# A nanobody against a STAS/SEC14 domain-containing protein

The target was a STAS/SEC14 domain-containing protein from unclassified Betaproteobacteria.

Target sequence: MTFDLVWRKRGLVIHFKGVVDGKTLLSATYAVQSDKRFDELLYMVADYTDCSEFSASGIDLDQTIAMTIASSLTNAKFRLARVSTNPQVIAAADGYAAMPLNAFTVHTFPTLETAFEWLGVENL

Starting nanobody, numbered sequentially rather than by an antibody scheme: QVQLVESGGGLVQAGGSLRLSCAASGSSYPIVIMGWYRQAPGKQRELVAAIRGEDKTAYADSVKGRFTLSRDNAKNTVYLQMNSLKPEDTAVYYCNVFALDIYWGQGTQVTVSS

Predicted starting complex, target first:
């Protein structure tokens, strides 16, 4: 399934659509981290609003989280807002619980509105 | 298909030094992250050091100031210089590469004796 990237001056919104499996997460992670704008991000929003199924689990999910943590150590300032009401997406945040101190801040929100309010930036 | 060749492990006295290397070949995609993880017996694999792009490095707090990661982009090779080694650094060290997919080396043993 696909995802869409919406780049802002110091921010990025990733809109996941349809079925999100481990390959989808890995592809999105690679697209983001291979872009030179990643180094200047202050925030990222992972929007799962249009995600119909979240099937990333096990080793694929753990490795995607590990890569996000590794890259964030080179930019510890940005905050990650995750947007979903899907229990599987919400539970996947547990993999960030063991992050190195201050790698980045991660929170999950039920709506894009509450995520942008937390980030202190204007909605799309 | 990416292949990783690791070298440089071994046995060393506390206070000593080792240099690990990892050469990546066969990637059809740019390598965005290369680095090293380690796993001691009975413990989970943990990040040691990573380099993103040509020069964006990060280190675990336990190794900062003692370990230095560098990358030779022409050879797709990373080097981990490990100085002032401690018994607590004893582990299997794994090279890790992100190039669309995630690839792991076979591991090289580092043993630091008292």
């Amino acid at each position: 399934m696909t995802f869409d990237l919406v780049w802002r001056k110091r921010g990025l919104v990733i809109h996941f659509k349809g079925v999100v499996d481990g390959k989808t997460l890995l592809s999105a992670t690679y697209a983001v981290q291979s872009d030179k704008r990643f180094d200047e991000l202050l925030y990222m929003v992972a929007d799962y609003t249009d995600c119909s199924e979240f099937s990333a689990s096990g080793i694929d999910l753990d490795q995607t989280i590990a890569m996000t943590i590794a890259s964030s150590l080179t930019n510890a300032k940005f905050r990650l807002a995750r947007v979903s009401t899907n229990p599987q997406v919400i539970a996947a945040a547990d993999g960030y619980a063991a992050m190195p101190l201050n790698a980045f801040t991660v929170h999950t929100f039920p709506t894009l509105e509450t995520a942008f309010e937390w980030l202190g930036v204007e909605n799309l | 298909q990416v292949q990783l060749v690791e070298s440089g492990g071994g046995l060393v006295q506390a206070g000593g030094s080792l240099r690990l290397s990892c050469a990546a070949s066969g990637s059809s995609y740019p390598i965005v992250i290369m680095g090293w993880y380690r796993q001691a017996p009975g413990k989970q694999r943990e990040l040691v050091a990573a380099i993103r792009g040509e020069d964006k490095t990060a280190y675990a707090d336990s190794v900062k100031g003692r370990f230095t990661l560098s990358r030779d982009n022409a050879k797709n090779t990373v080097y981990l210089q490990m100085n002032s080694l401690k018994p607590e650094d004893t582990a299997v060290y794994y090279c890790n590469v992100f190039a669309l997919d995630i690839y792991w080396g076979q591991g090289t043993q580092v043993t630091v004796s008292s």

Binding was never measured; every structure and effect described here came from computational prediction.

## CDR3 and the helix around target Tyr30

The first candidate carried A99W in the binder's CDR3, where alanine only grazed target Tyr30. The edit was predicted to be severely damaging. No reliable bound arrangement emerged, so contacts could not explain the result, though the loop as it then stood may have had trouble accommodating an indole ring.

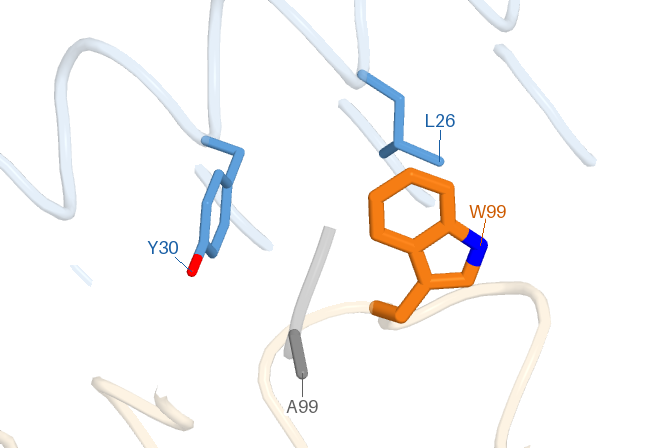
A99W is overlaid on the starting pose near target Leu26 and Tyr30, with the old side chain gray, the new one orange and target residues blue. In every panel, a dashed line is a polar contact in that particular model; only those that persist from model to model count as bonds in the text.

F98S replaced a binder ring that lay against target Leu26, Thr29, Tyr30 and Met67. The predicted effect was strongly negative, and the nanobody could not be placed with confidence. Serine was probably too small and polar to cover this largely hydrophobic patch spanning two helices.

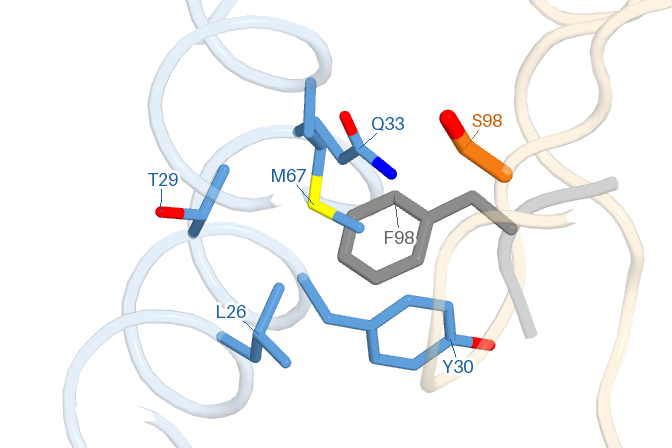
F98S is shown among target Leu26, Thr29, Tyr30, Gln33 and Met67.

F98D exchanged the same ring for a carboxylate and was predicted to be damaging. Asp98 hydrogen-bonded to target Gln33 and still touched Met67, while binder Arg52 shifted from target Ser71 to Thr74. The new polar contacts apparently did not repay the lost aromatic packing.

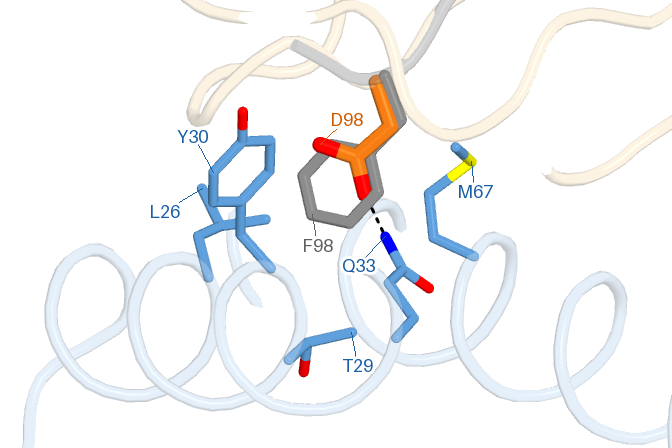
F98D appears with target Leu26, Tyr30, Gln33 and Met67.

## CDR1 and CDR2 around target Gln33

The next candidate combined V32I and A99S. Binder Val32, in CDR1, rested on target Tyr30, Gln33 and Ser34, while Ala99 skimmed Tyr30. The pair was predicted to be tolerated, without benefit, and was not kept. Both positions retained their partners, although binder Ile33 reached target Met67 and binder Arg52 traded Ser71 packing for a hydrogen bond to Thr74.

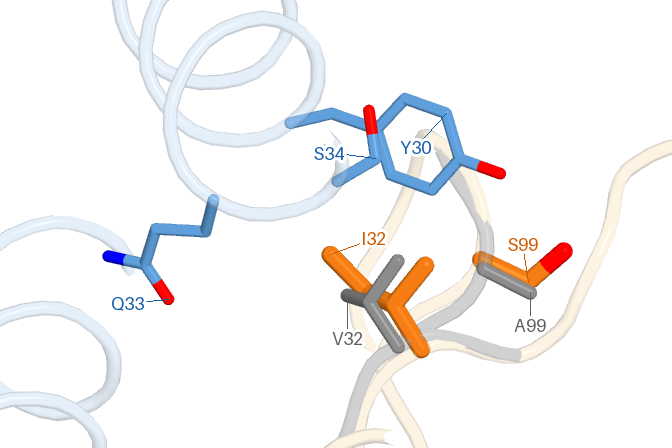
V32I and A99S are drawn beside target Tyr30, Gln33 and Ser34.

V32I was then made alone, lengthening that valine by one carbon. Its predicted effect was neutral, leaving the starting design as the running best. Isoleucine met the same target residues, suggesting that the extra carbon found nothing useful to cover.

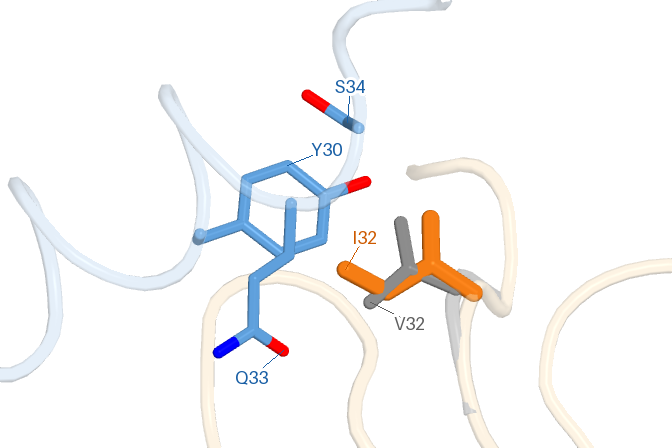
V32I is shown against target Tyr30, Gln33 and Ser34.

R52N altered CDR2, where arginine formed a salt bridge with target Asp39, hydrogen-bonded to the Gln33 backbone and leaned on Phe38 and Ser71. The edit was predicted to be highly damaging and gave no dependable complex. Asparagine can donate hydrogen bonds, but it presumably lacked the reach and charge needed here.

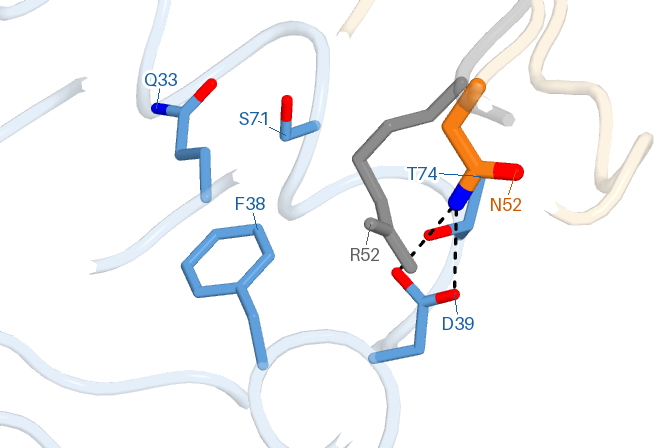
R52N appears among target Gln33, Phe38, Asp39, Ser71 and Thr74.

## The patch around target Leu26 and Met67

F98L put an aliphatic side chain in place of the ring that spanned target Leu26, Thr29, Tyr30 and Met67. The predicted effect was negative. Leucine held only Tyr30 and Met67, and binder Arg52 and Lys56 lost their packing against target Ser71 and Asp39, respectively. Hydrophobicity seemed insufficient without the ring's breadth.

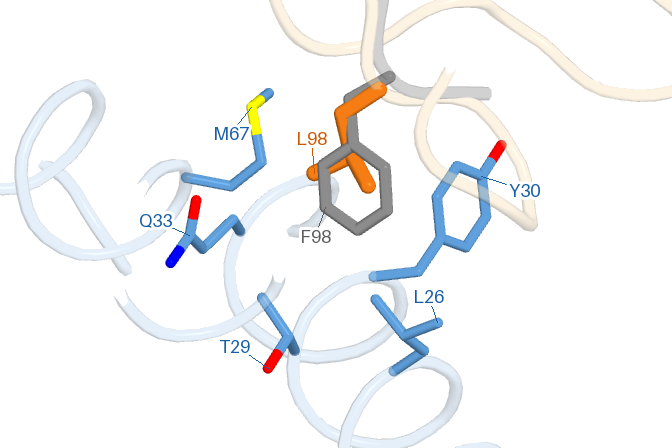
F98L is drawn with target Leu26, Thr29, Tyr30 and Met67.

F98V changed that ring again, together with D101E at a binder aspartate that scarcely met target Leu26. The candidate was predicted to be severely damaging and had no trustworthy docked position. The other edits at 98 made valine the likelier cause, but it was not examined alone.

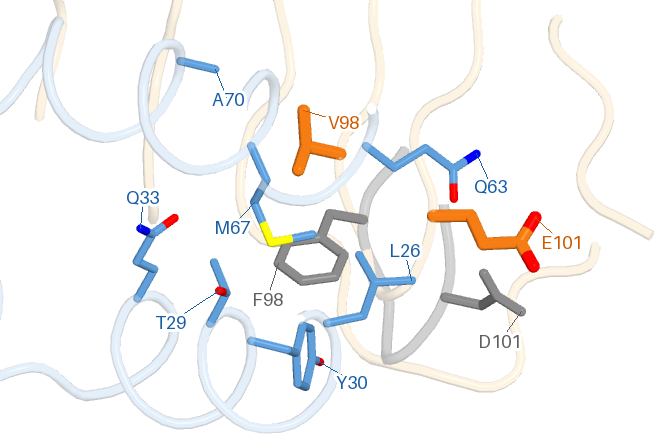
F98V and D101E are shown near target Leu26, Tyr30, Gln63 and Met67.

D101E was next paired with I102T, at a binder isoleucine that contacted target Leu26, Gln63 and Met67. The predicted effect was negative. Glu101 made no lasting contact, and Thr102 kept only Gln63. Uncovering Leu26 and Met67 plausibly explained the cost, although the glutamate may have contributed.

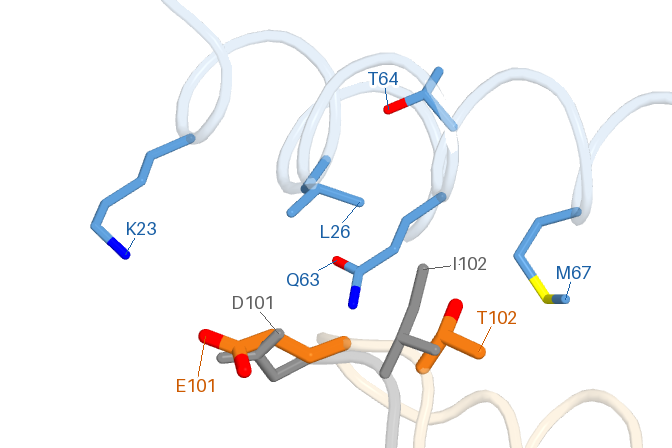
D101E and I102T appear with target Lys23, Leu26, Gln63 and Met67.

## The edges at target Tyr30 and Asp39

Y29E and L100G changed two binder neighbours of target Tyr30: Tyr29 brushed it, and Leu100 packed against it. The pair was predicted to be advantageous and became the running best. Glu29 touched Tyr30 only lightly, as Gly100 did Leu26 and Tyr30, but binder Phe98 gained target Gln33. Glycine may have let CDR3 settle more closely, though neither edit could be credited separately.

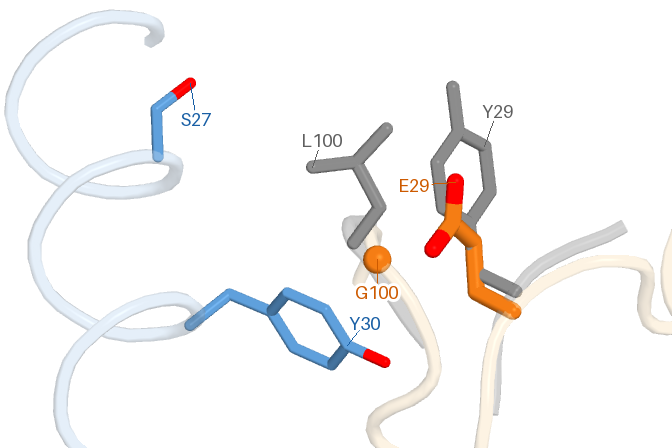
Y29E and L100G are drawn beside target Ser27 and Tyr30.

A99W was repeated on this background, where alanine still hardly touched target Tyr30. This time it was predicted to be tolerated, with no gain, and was not retained. Trp99 remained marginal to Tyr30, and binder Phe98 lost Gln33. The adjacent glycine perhaps gave the loop freedom to accommodate the bulk, a reminder that an edit's effect can depend on its neighbours.

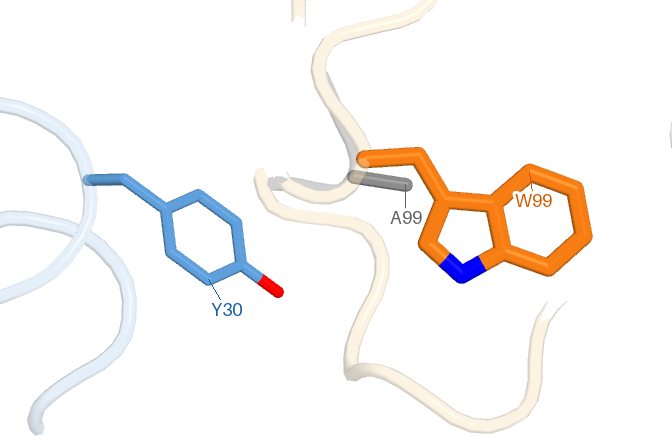
A99W is shown next to target Tyr30.

K56R came with A99S. Binder Lys56, in CDR2, lay against target Asp39 and Thr74 and formed a salt bridge with the aspartate; Ala99 grazed Tyr30. The predicted effect was positive, and both edits entered the running best. Arg56 kept the Asp39 packing and salt bridge but left Thr74, while Ser99 stayed peripheral. Arginine's broader charged group may have suited this acidic edge, but the contacts showed no clear gain and the edit was not isolated.

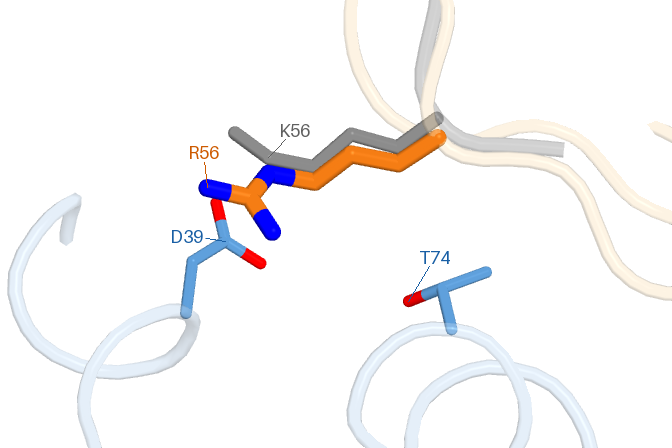
K56R appears with target Asp39 and Thr74.

## CDR1 and its neighbours across the target helices

V32I returned alongside A58V. Binder Val32 contacted target Tyr30, Gln33 and Ser34, and Ala58 in CDR2 touched target Leu73. The combination was predicted to be damaging. Both enlarged residues kept their partners, but binder Ile33 moved from target Ala70 and Ser71 to Met67, and binder Asp101 gained a salt bridge to Lys23. Since V32I had earlier been neutral, crowding by Val58 was a reasonable suspicion, although the background had also changed.

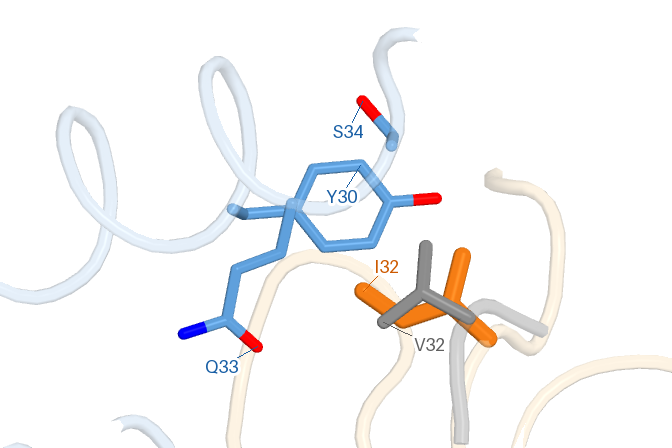
V32I is drawn with target Tyr30, Gln33 and Ser34.

V32E introduced a charge where valine sat against those same target residues. The predicted effect was strongly negative, with no credible binding geometry. Partly burying a carboxylate without a positive partner was the likely penalty.

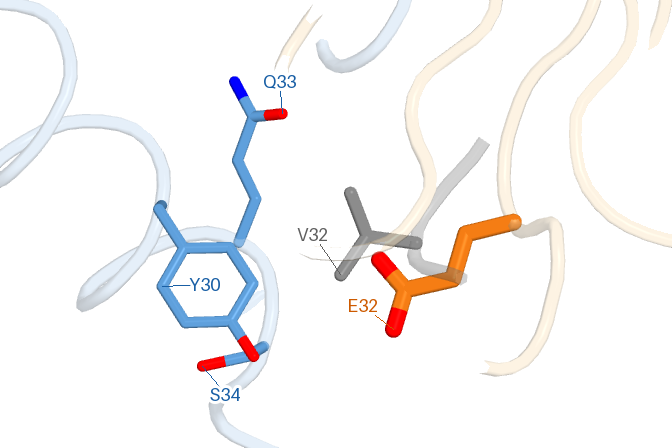
V32E is shown beside target Tyr30, Gln33 and Ser34.

I33L moved the branch point of a binder side chain that rested on target Ala70 and Ser71. It was predicted to be advantageous and joined the running best. Leu33 contacted Met67 and Ser71, and binder Asn96 also reached Met67. With size and hydrophobicity essentially unchanged, the benefit probably came from a better fit around the methionine.

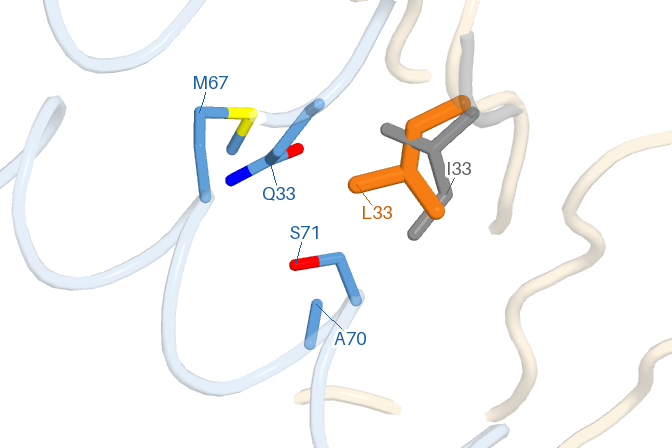
I33L appears among target Gln33, Met67, Ala70 and Ser71.

## The flanks of target Tyr30

E29R and S99I changed a binder glutamate that now lay against target Tyr30 and a serine that only skimmed it. Together they were predicted to be highly damaging. The new residues met Tyr30 much as before, and binder Asp101 gained target Leu26, but Asn96 lost target Met67 and Phe98 lost Gln33. Either the charge reversal or the bulkier residue at 99 could have unsettled CDR3.

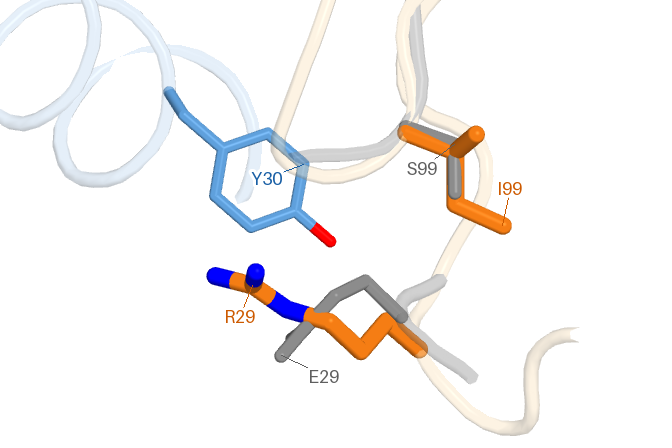
E29R and S99I are drawn around target Tyr30.

S99T added a methyl group to that same lightly touching serine. The predicted effect was neutral, and serine was kept. Thr99 remained at the fringe of Tyr30. Binder Arg52 gained hydrogen bonds to target Thr74 and Asn75, and binder Asp101 reached Leu26; why these additions brought no benefit was unclear.

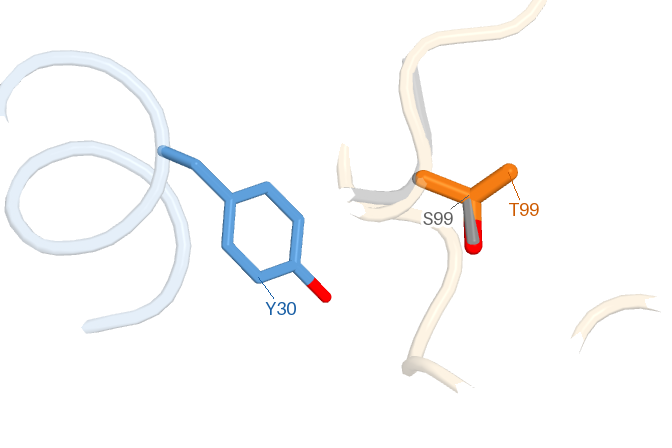
S99T is shown beside target Tyr30.

## The whole interface

The best design overall carried Y29E, I33L, K56R, A99S and L100G. Their combined predicted effect relative to the start was strongly positive, and the interface was modelled with confidence.

Final sequence: QVQLVESGGGLVQAGGSLRLSCAASGSSEPIVLMGWYRQAPGKQRELVAAIRGEDRTAYADSVKGRFTLSRDNAKNTVYLQMNSLKPEDTAVYYCNVFSGDIYWGQGTQVTVSS

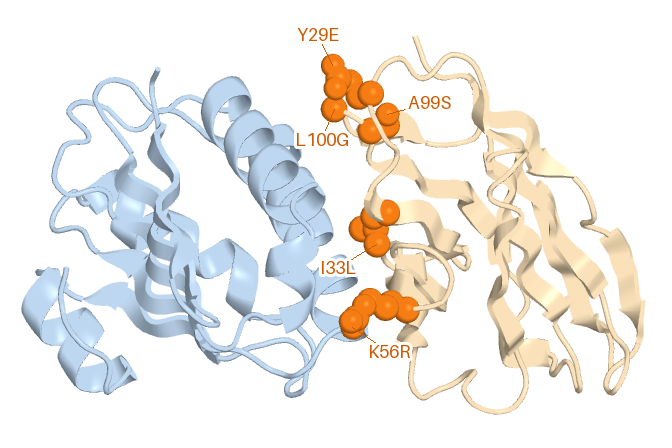
The final complex is shown with the target pale blue, the binder pale orange and the side chains that differ from the start as orange spheres.

The predictions favored a hydrophobic centre: a broad aromatic ring at binder 98 spanning target Leu26, Thr29, Tyr30, Gln33 and Met67, supported by isoleucine at 102 and leucine at 33 around Met67. Binder 32 was best kept nonpolar, as valine or isoleucine. At the acidic edge they favored long, positive side chains, with binder Arg52 engaging target Asp39 and the Gln33 backbone, and Arg56 pairing with Asp39 and Glu40 in the final model.

Near target Tyr30, binder Glu29 and Gly100 were favored as a pair, with serine or threonine at 99. The changes to avoid were smaller or polar residues at 98, shortening and neutralizing Arg52, an acid at 32, and tryptophan at 99 in the original loop. Thr102, Val58, Arg29 and Ile99 were also suspect, although each appeared only alongside another edit.